Researcher: The target is a RelE/StbE family type II mRNA interferase toxin from Candidatus Beckwithbacteria.

Target sequence: MTGKTVKIEFSSAFSRHLKKLNPQIRKKLPALMVIFSGDPFHRRLKTHKLTGKLKDKYTFSLAPNLRIVFTFIDNNQTALFIDIGAHNQVYR

Starting nanobody: QLQLVESGGGLVQAGGSLRLSCTASGSKAAMGWFRQGPGKEREFVAVISRSGDSIYYVDSVKGRFTISRDNAKNTLYLQMNSLKSEDTAVYYCAAFQKNGVWYVYWGKGTRVTVSS

This is the structural model for those sequences.
């Protein structure tokens, strides 16, 4: 079976947050993108589904105390990265 | 970047060693290996950043497998030592490249069979 990728897209809000990250943290993103594309639920990512008002959204760990929030679109073929935040629930 | 080419797969006895290679055309920000064993889902094996500062392994291969890259040759390596039957799989190379759109490229895979 040839590899099937999960396509990754960034919202404009995510892109703005990414530009403001500490460079040492931002450097981790490419390796995490490789892991994520092949297995968004890999244990290294500590991916969790959110509940309540955020059902259908997920988070995974970028760094200690820093998480990426994403959702699946296009019949789960694409992950849309929508926010980067600390443990609090900064929503919209 | 359109293609990644894996090589180095084959038949090897348990306890043996094998080195996989993956050649890319052009520089990649991160490269890694996945594998899919018979009847199993594809799993992450290892990833390395361009500089080598970020390296991650799945727990089951730590201490046995070493990922490395030669940026002058745009080649990714996976040195596999102390091979076990559960390492039998098709091994896929993956690479991340930012090119206006964030994209992860995948190779076609190379088969590794570990016999007892």
């Amino acid at each position: 079976m040839t590899g099937k990728t999960v396509k990754i897209e960034f919202s404009s809000a995510f892109s703005r947050h990414l530009k403001k990250l500490n460079p040492q943290i931002r450097k981790k993103l490419p390796a995490l993108m490789v892991i994520f594309s092949g297995d968004p639920f890999h244990r290294r990512l500590k991916t969790h589904k959110l509940t309540g008002k955020l059902k259908d959204k997920y988070t995974f760990s970028l760094a200690p105390n820093l998480r990426i929030v994403f959702t699946f679109i296009d019949n789960n073929q694409t992950a849309l990265f929508i926010d980067i935040g600390a443990h609090n629930q900064v929503y919209r | 970047q359109l293609q990644l080419v894996e090589s180095g797969g084959g038949l090897v006895q348990a306890g043996g060693s094998l080195r996989l290679s993956c050649t890319a055309s052009g520089s990649k920000a991160a490269m890694g290996w996945f594998r899919q064993g018979p009847g199993k889902e594809r799993e992450f094996v290892a990833v390395i950043s361009r500089s080598g500062d970020s390296i991650y392994y799945v727990d089951s291969v730590k201490g046995r497998f070493t990922i490395s890259r030669d940026n002058a040759k745009n080649t990714l390596y996976l040195q596999m030592n102390s091979l076990k039957s559960e390492d039998t799989a098709v091994y896929y190379c993956a690479a991340f490249q930012k090119n206006g759109v964030w994209y992860v490229y995948w190779g076609k895979g190379t088969r590794v069979t570990v016999s007892s």

Modeller: Every structure, gain, loss and unchanged result here is computed rather than measured.

Researcher: The first round is Val47→Trp in the binder, numbering each chain sequentially. The valine rests against target Ala31, Val34 and Ile35. What happens?

Modeller: The variant ranks lower than the start, which remains the incumbent. No reliable binding pose emerges, possibly because tryptophan is too bulky to sit against that target helix.

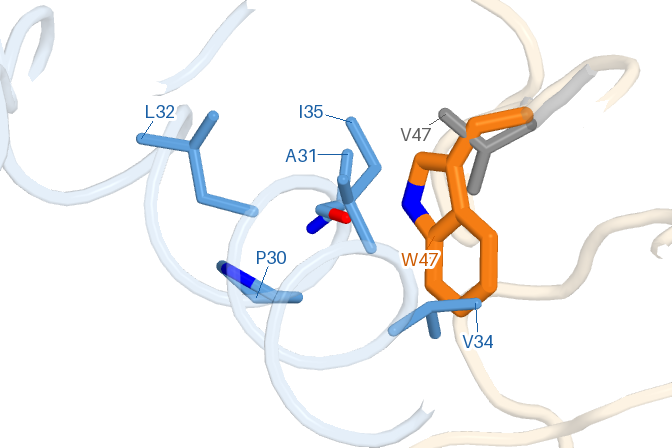
Val47→Trp overlaid on the earlier pose near target Ala31, Val34 and Ile35, with the old side chain gray, the new one orange and target residues blue. Each close-up shows one of several predicted models, with close polar atoms joined by dashes; the discussion ignores those that don't recur across predictions.

Researcher: What about Gly32→His with Ser54→Gly? Gly32 grazes target Val34, and Ser54 has no consistent contact.

Modeller: Predicted binding is far weaker, and the binder cannot be placed with confidence. Histidine may crowd the helix, though the substitutions are not separated.

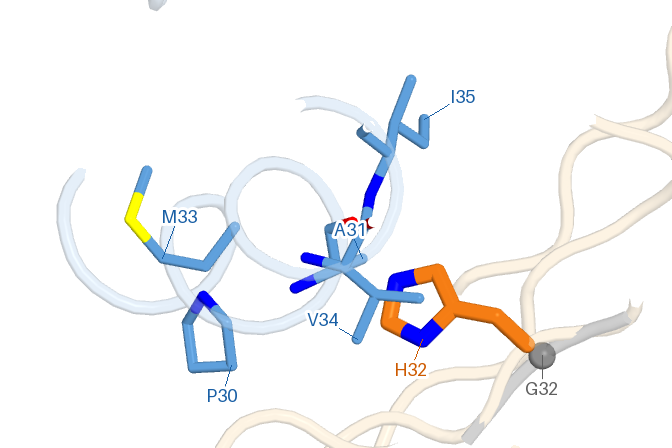
Gly32→His overlaid on the earlier pose near target Ala31, Met33 and Val34.

Researcher: Next come Ser51→Asp and Asp53→Trp. Ser51 lacks a regular partner, while Asp53 brushes target Lys27.

Modeller: This pair ranks higher and becomes the incumbent. Asp51 now just reaches Lys27, and Trp53 makes no lasting contact. Moving the negative charge may suit the lysine, but such faint contacts explain little.

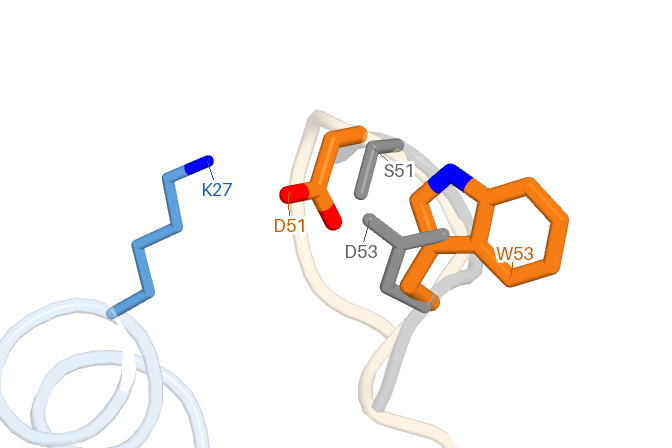
Ser51→Asp and Asp53→Trp with target Lys27.

Researcher: And Asp51→Ser with Tyr56→Gln? Asp51 skims target Lys27, and Tyr56 lies against target Ala31, Ile35 and Arg44.

Modeller: The ranking is about the same, so the incumbent stays. Ser51 loses touch with Lys27. Gln56 keeps only Arg44, adding a hydrogen bond to it, and binder Trp106 hydrogen-bonds to target Ser37. Polar gains may offset lost packing.

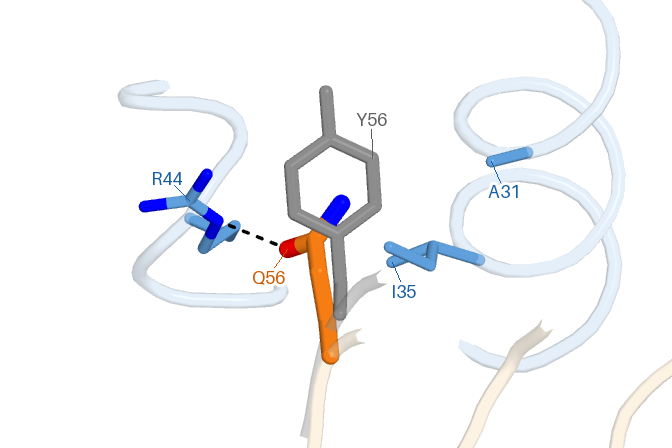
Tyr56→Gln with target Ala31, Ile35 and Arg44.

Researcher: How does Val47→Tyr fare, where valine meets target Ala31, Val34 and Ile35?

Modeller: It ranks far lower, with no dependable pose. As with tryptophan, an aromatic ring probably needs more room than this patch offers.

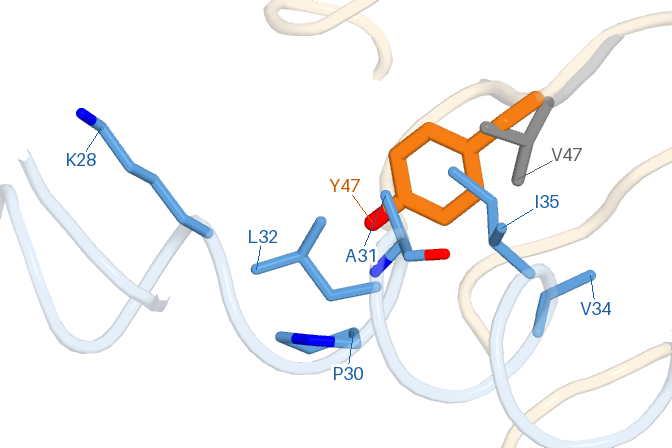
Val47→Tyr overlaid on the earlier pose near target Ala31, Val34 and Ile35.

Researcher: Suppose Val47→Ile, on that same patch, comes with Ala94→Lys, where alanine lightly touches target Val34.

Modeller: That design is predicted to bind far more weakly, and its placement is uncertain. Lysine may bury a charge beside Val34, or isoleucine's extra carbon may crowd the helix.

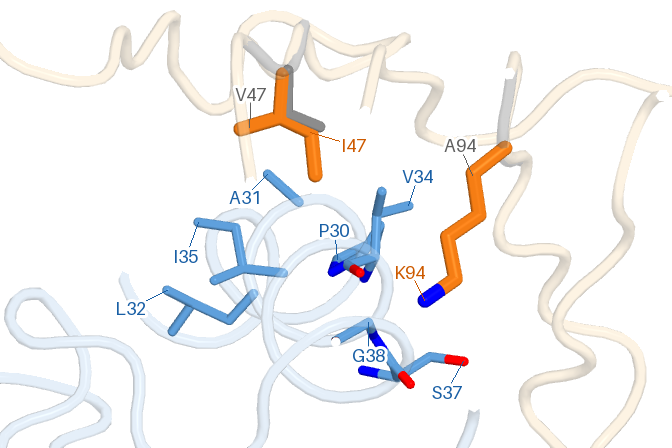
Val47→Ile and Ala94→Lys overlaid on the earlier pose near target Ala31, Val34, Ile35 and Gly38.

Researcher: What of Lys28→Ser with Trp53→Ser? Neither old residue holds a steady target contact.

Modeller: Predicted binding is tighter, and both substitutions carry forward. Ser28 has no regular partner, and Ser53 only grazes target Lys27. Elsewhere, binder Val101 meets target Lys7, and binder Trp102 gains packing and a backbone-to-backbone hydrogen bond with target Ile8. Binder Tyr56 and Trp106 lose target Ile35 and Thr5, respectively. Better pairing with the target strand could help, although how either serine would cause it is unclear.

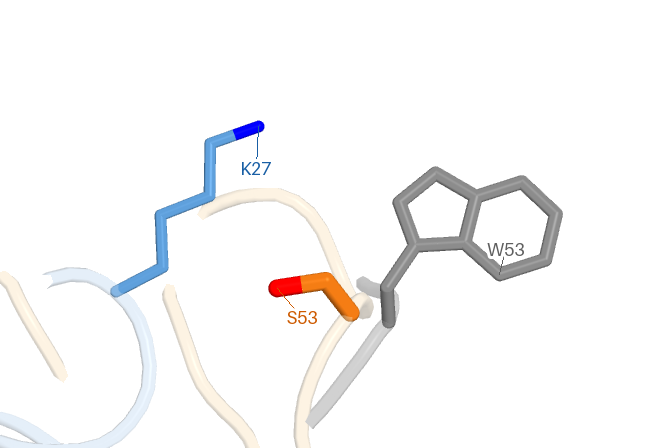
Trp53→Ser with target Lys27.

Researcher: Now Val47→Asn with Phe96→Arg. Val47 covers target Ala31, Val34 and Ile35, and Phe96 sits on target Pro30 and Met33.

Modeller: Together they rank far lower, leaving no convincing pose. Both put polar groups against a nonpolar surface, probably shedding water without compensating bonds.

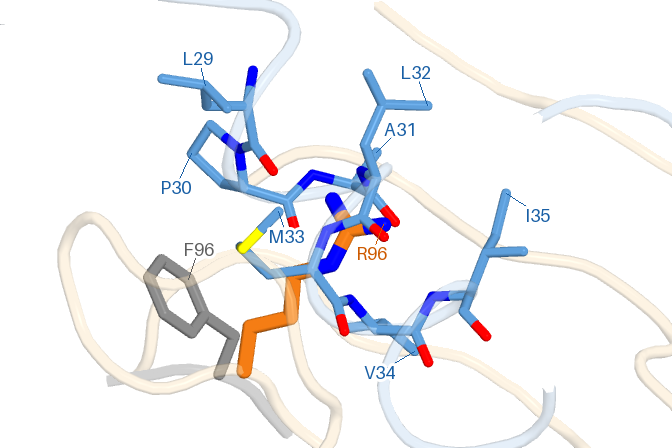
Phe96→Arg overlaid on the earlier pose near target Pro30, Met33 and Val34.

Researcher: What follows from Val47→Thr with Tyr105→Pro? Val47 has those same partners, and Tyr105 leans on target Thr5.

Modeller: Binding is expected to be weaker. Thr47 keeps valine's contacts, but Pro105 loses Thr5, binder Val101 leaves target Lys7, and binder Trp102 stops packing against target Ile8 and Leu18. Proline may distort that loop, and threonine's hydroxyl may also carry a cost.

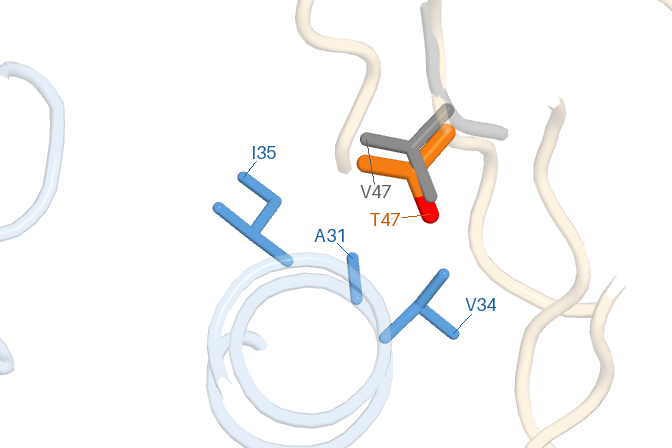
Val47→Thr with target Ala31, Val34 and Ile35.

Researcher: And Phe96→Leu alone, where the ring contacts target Pro30 and Met33?

Modeller: It ranks higher and takes over as incumbent. Leucine keeps both partners. Binder Arg42 gains contact with target Gly3 and a hydrogen bond to the target Lys4 backbone, while binder Ser54 bonds to the target Lys27 backbone. Losses include the backbone bond between binder Val104 and target Val6. A smaller hydrophobic side chain may let the binder settle more comfortably.

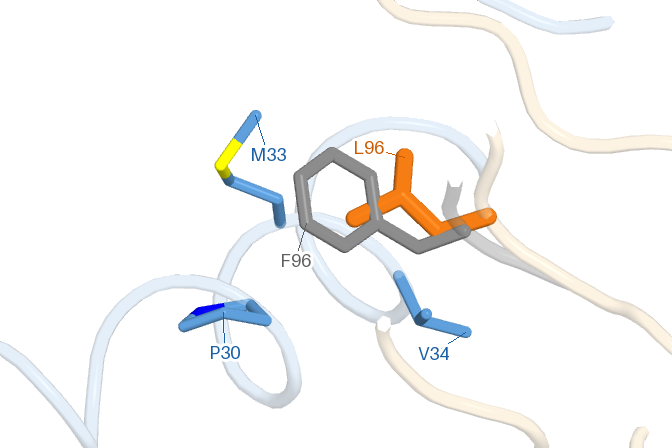
Phe96→Leu with target Pro30, Met33 and Val34.

Researcher: How about Trp102→Tyr? Tryptophan touches target Ile8, Phe10 and Met33, and its backbone bonds with that of Ile8.

Modeller: Predicted binding is essentially unchanged, so tryptophan stays. Tyrosine loses the Ile8 packing but keeps the backbone bond, Phe10 and Met33, suggesting that either aromatic serves.

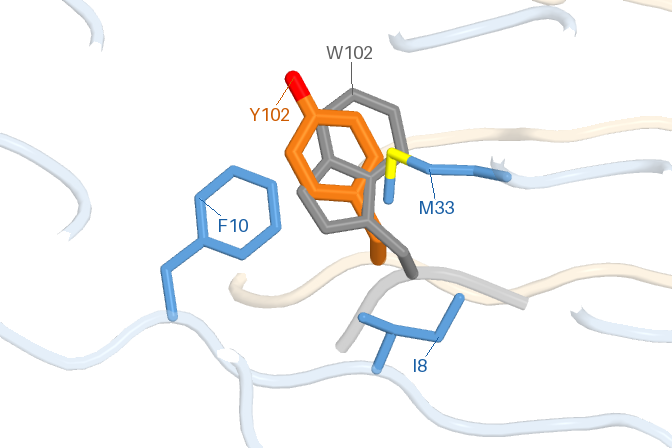
Trp102→Tyr with target Ile8, Phe10 and Met33.

Researcher: Take Trp102→Arg at that same site, together with Val47→Ile, where valine contacts target Ala31, Val34 and Ile35.

Modeller: The combination ranks far lower. Ile47 loses Ile35. Arg102 lies along target Ile8, Glu9 and Phe10 and forms a salt bridge with Glu9, but loses Met33 and the backbone bond. The charge pair apparently cannot cover the losses, though neither substitution can be blamed alone.

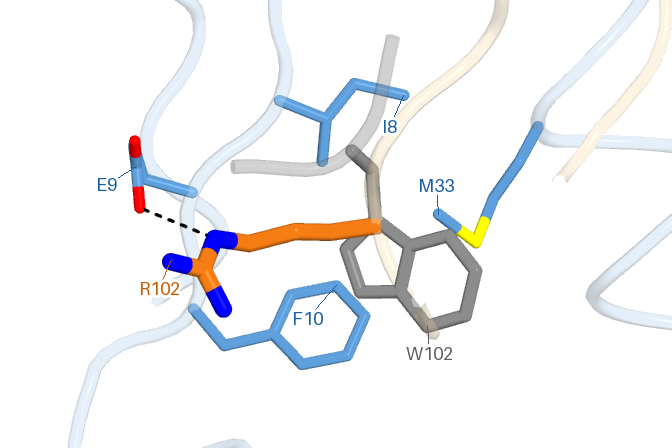
Trp102→Arg with target Ile8, Glu9, Phe10 and Met33.

Researcher: What does Gln97→Arg do? The glutamine has no persistent target contact.

Modeller: It ranks about level and is not kept. Arginine finds no steady partner either, which probably explains the indifference.

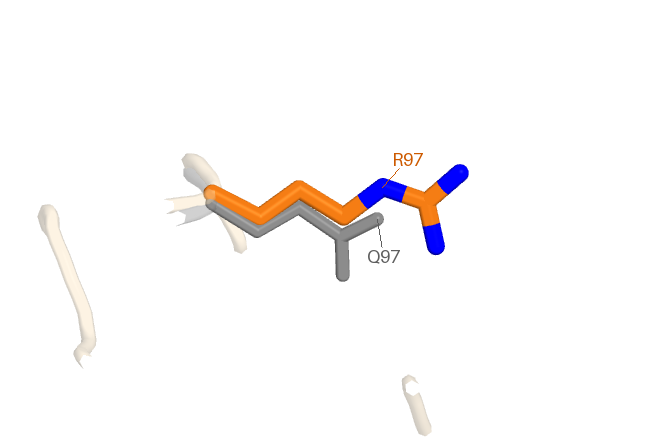
Gln97→Arg, with no target residue close enough to draw.

Researcher: Next are Ser49→Asp and Val104→Leu. Ser49 brushes target Lys27 and Ala31, and Val104 rests on target Ser37.

Modeller: Modelled binding is much the same, and the incumbent holds. Asp49 stays at the fringe of the same residues. Leu104 adds target Val34, while binder Tyr92 loses target Met1, perhaps an even trade.

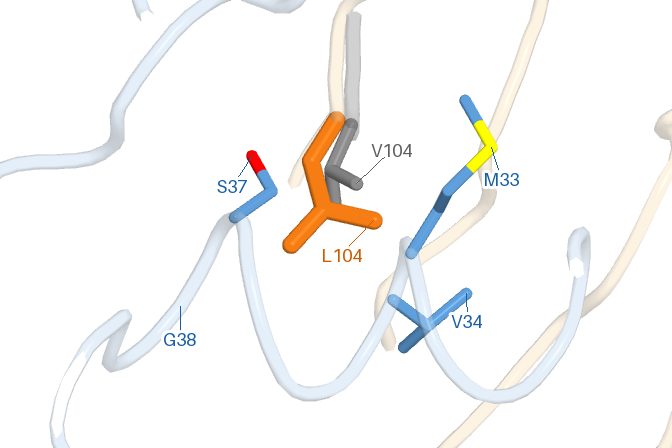
Val104→Leu with target Met33, Val34, Ser37 and Gly38.

Researcher: And Val101→Glu with Val104→Thr? Val101 contacts target Lys7 and Glu9, and Val104 meets target Ser37.

Modeller: The ranking hardly moves, so neither is adopted. Glu101 keeps both partners but brings like charge near Glu9. Thr104 hydrogen-bonds to Ser37 and pairs backbones with target Val6, while binder Arg42 loses its bond to target Lys4. These effects may cancel.

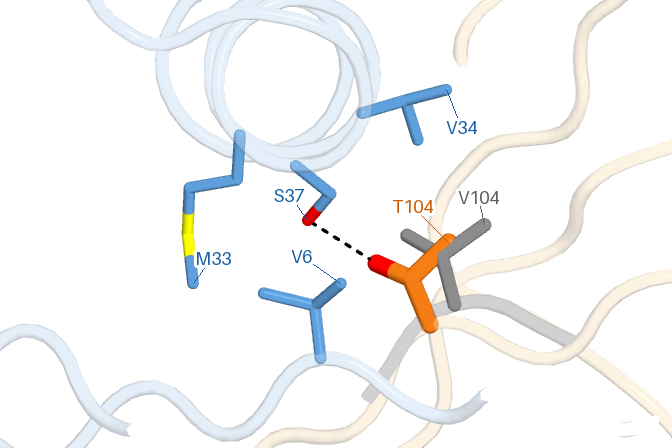
Val104→Thr with target Val6, Met33, Val34 and Ser37.

Researcher: What about Ser49→Thr, where serine just reaches target Lys27 and Ala31?

Modeller: It roughly ties with the incumbent, which stays. Thr49 sits against Ala31, and binder residues 104 to 106 gain contacts along target residues 4 to 6. Binder Arg42 loses target Gly3 and Lys4, and binder Asp51 loses a salt bridge to target Lys27, plausibly balancing the gains.

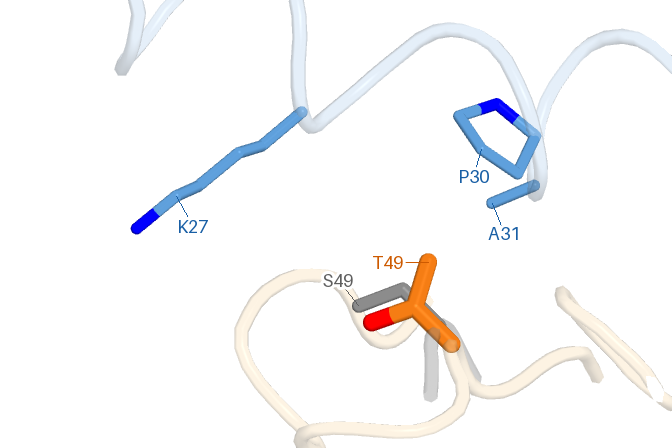
Ser49→Thr with target Lys27, Pro30 and Ala31.

Researcher: Which design ranks highest overall?

Modeller: The one carrying Lys28→Ser, Ser51→Asp, Asp53→Ser and Phe96→Leu. It is predicted to bind far more tightly than the start, with a confidently modelled interface.

Final sequence: QLQLVESGGGLVQAGGSLRLSCTASGSSAAMGWFRQGPGKEREFVAVISRDGSSIYYVDSVKGRFTISRDNAKNTLYLQMNSLKSEDTAVYYCAALQKNGVWYVYWGKGTRVTVSS

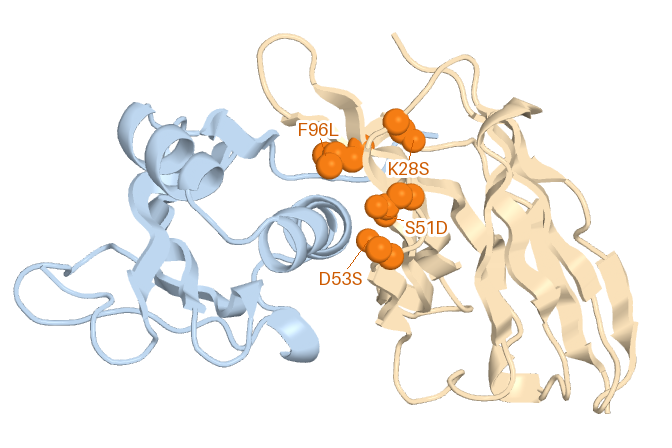
The whole final complex, with the target pale blue, the binder pale orange and side chains that differ from the start as orange spheres.

Researcher: What does this target want from a binder?

Modeller: The predictions favor closely fitted hydrophobic side chains against the target helix from Pro30 to Ile35. Binder position 47 does best with valine: aromatics rank lower, as do isoleucine, asparagine and threonine, although those appear only alongside other substitutions. At binder position 96, leucine outranks phenylalanine. Binder Phe34, Phe44 and Tyr56 supply the surrounding packing.

Along the target strand, the predictions favor an aromatic at binder position 102, tryptophan or tyrosine, touching target Phe10 and Met33 while its backbone pairs with target Ile8. Polar contacts complete the modelled interface, with binder Asp51 and Ser54 engaging target Lys27 and binder Arg42 reaching target Lys4, though variants lacking some of these can rank level. Binder positions 49, 97, 101 and 104 appear tolerant.

The changes to avoid are bulk at binder position 47 and, judging only from paired substitutions, a large residue at 32, positive charge at 94, 96 or 102, and proline at 105.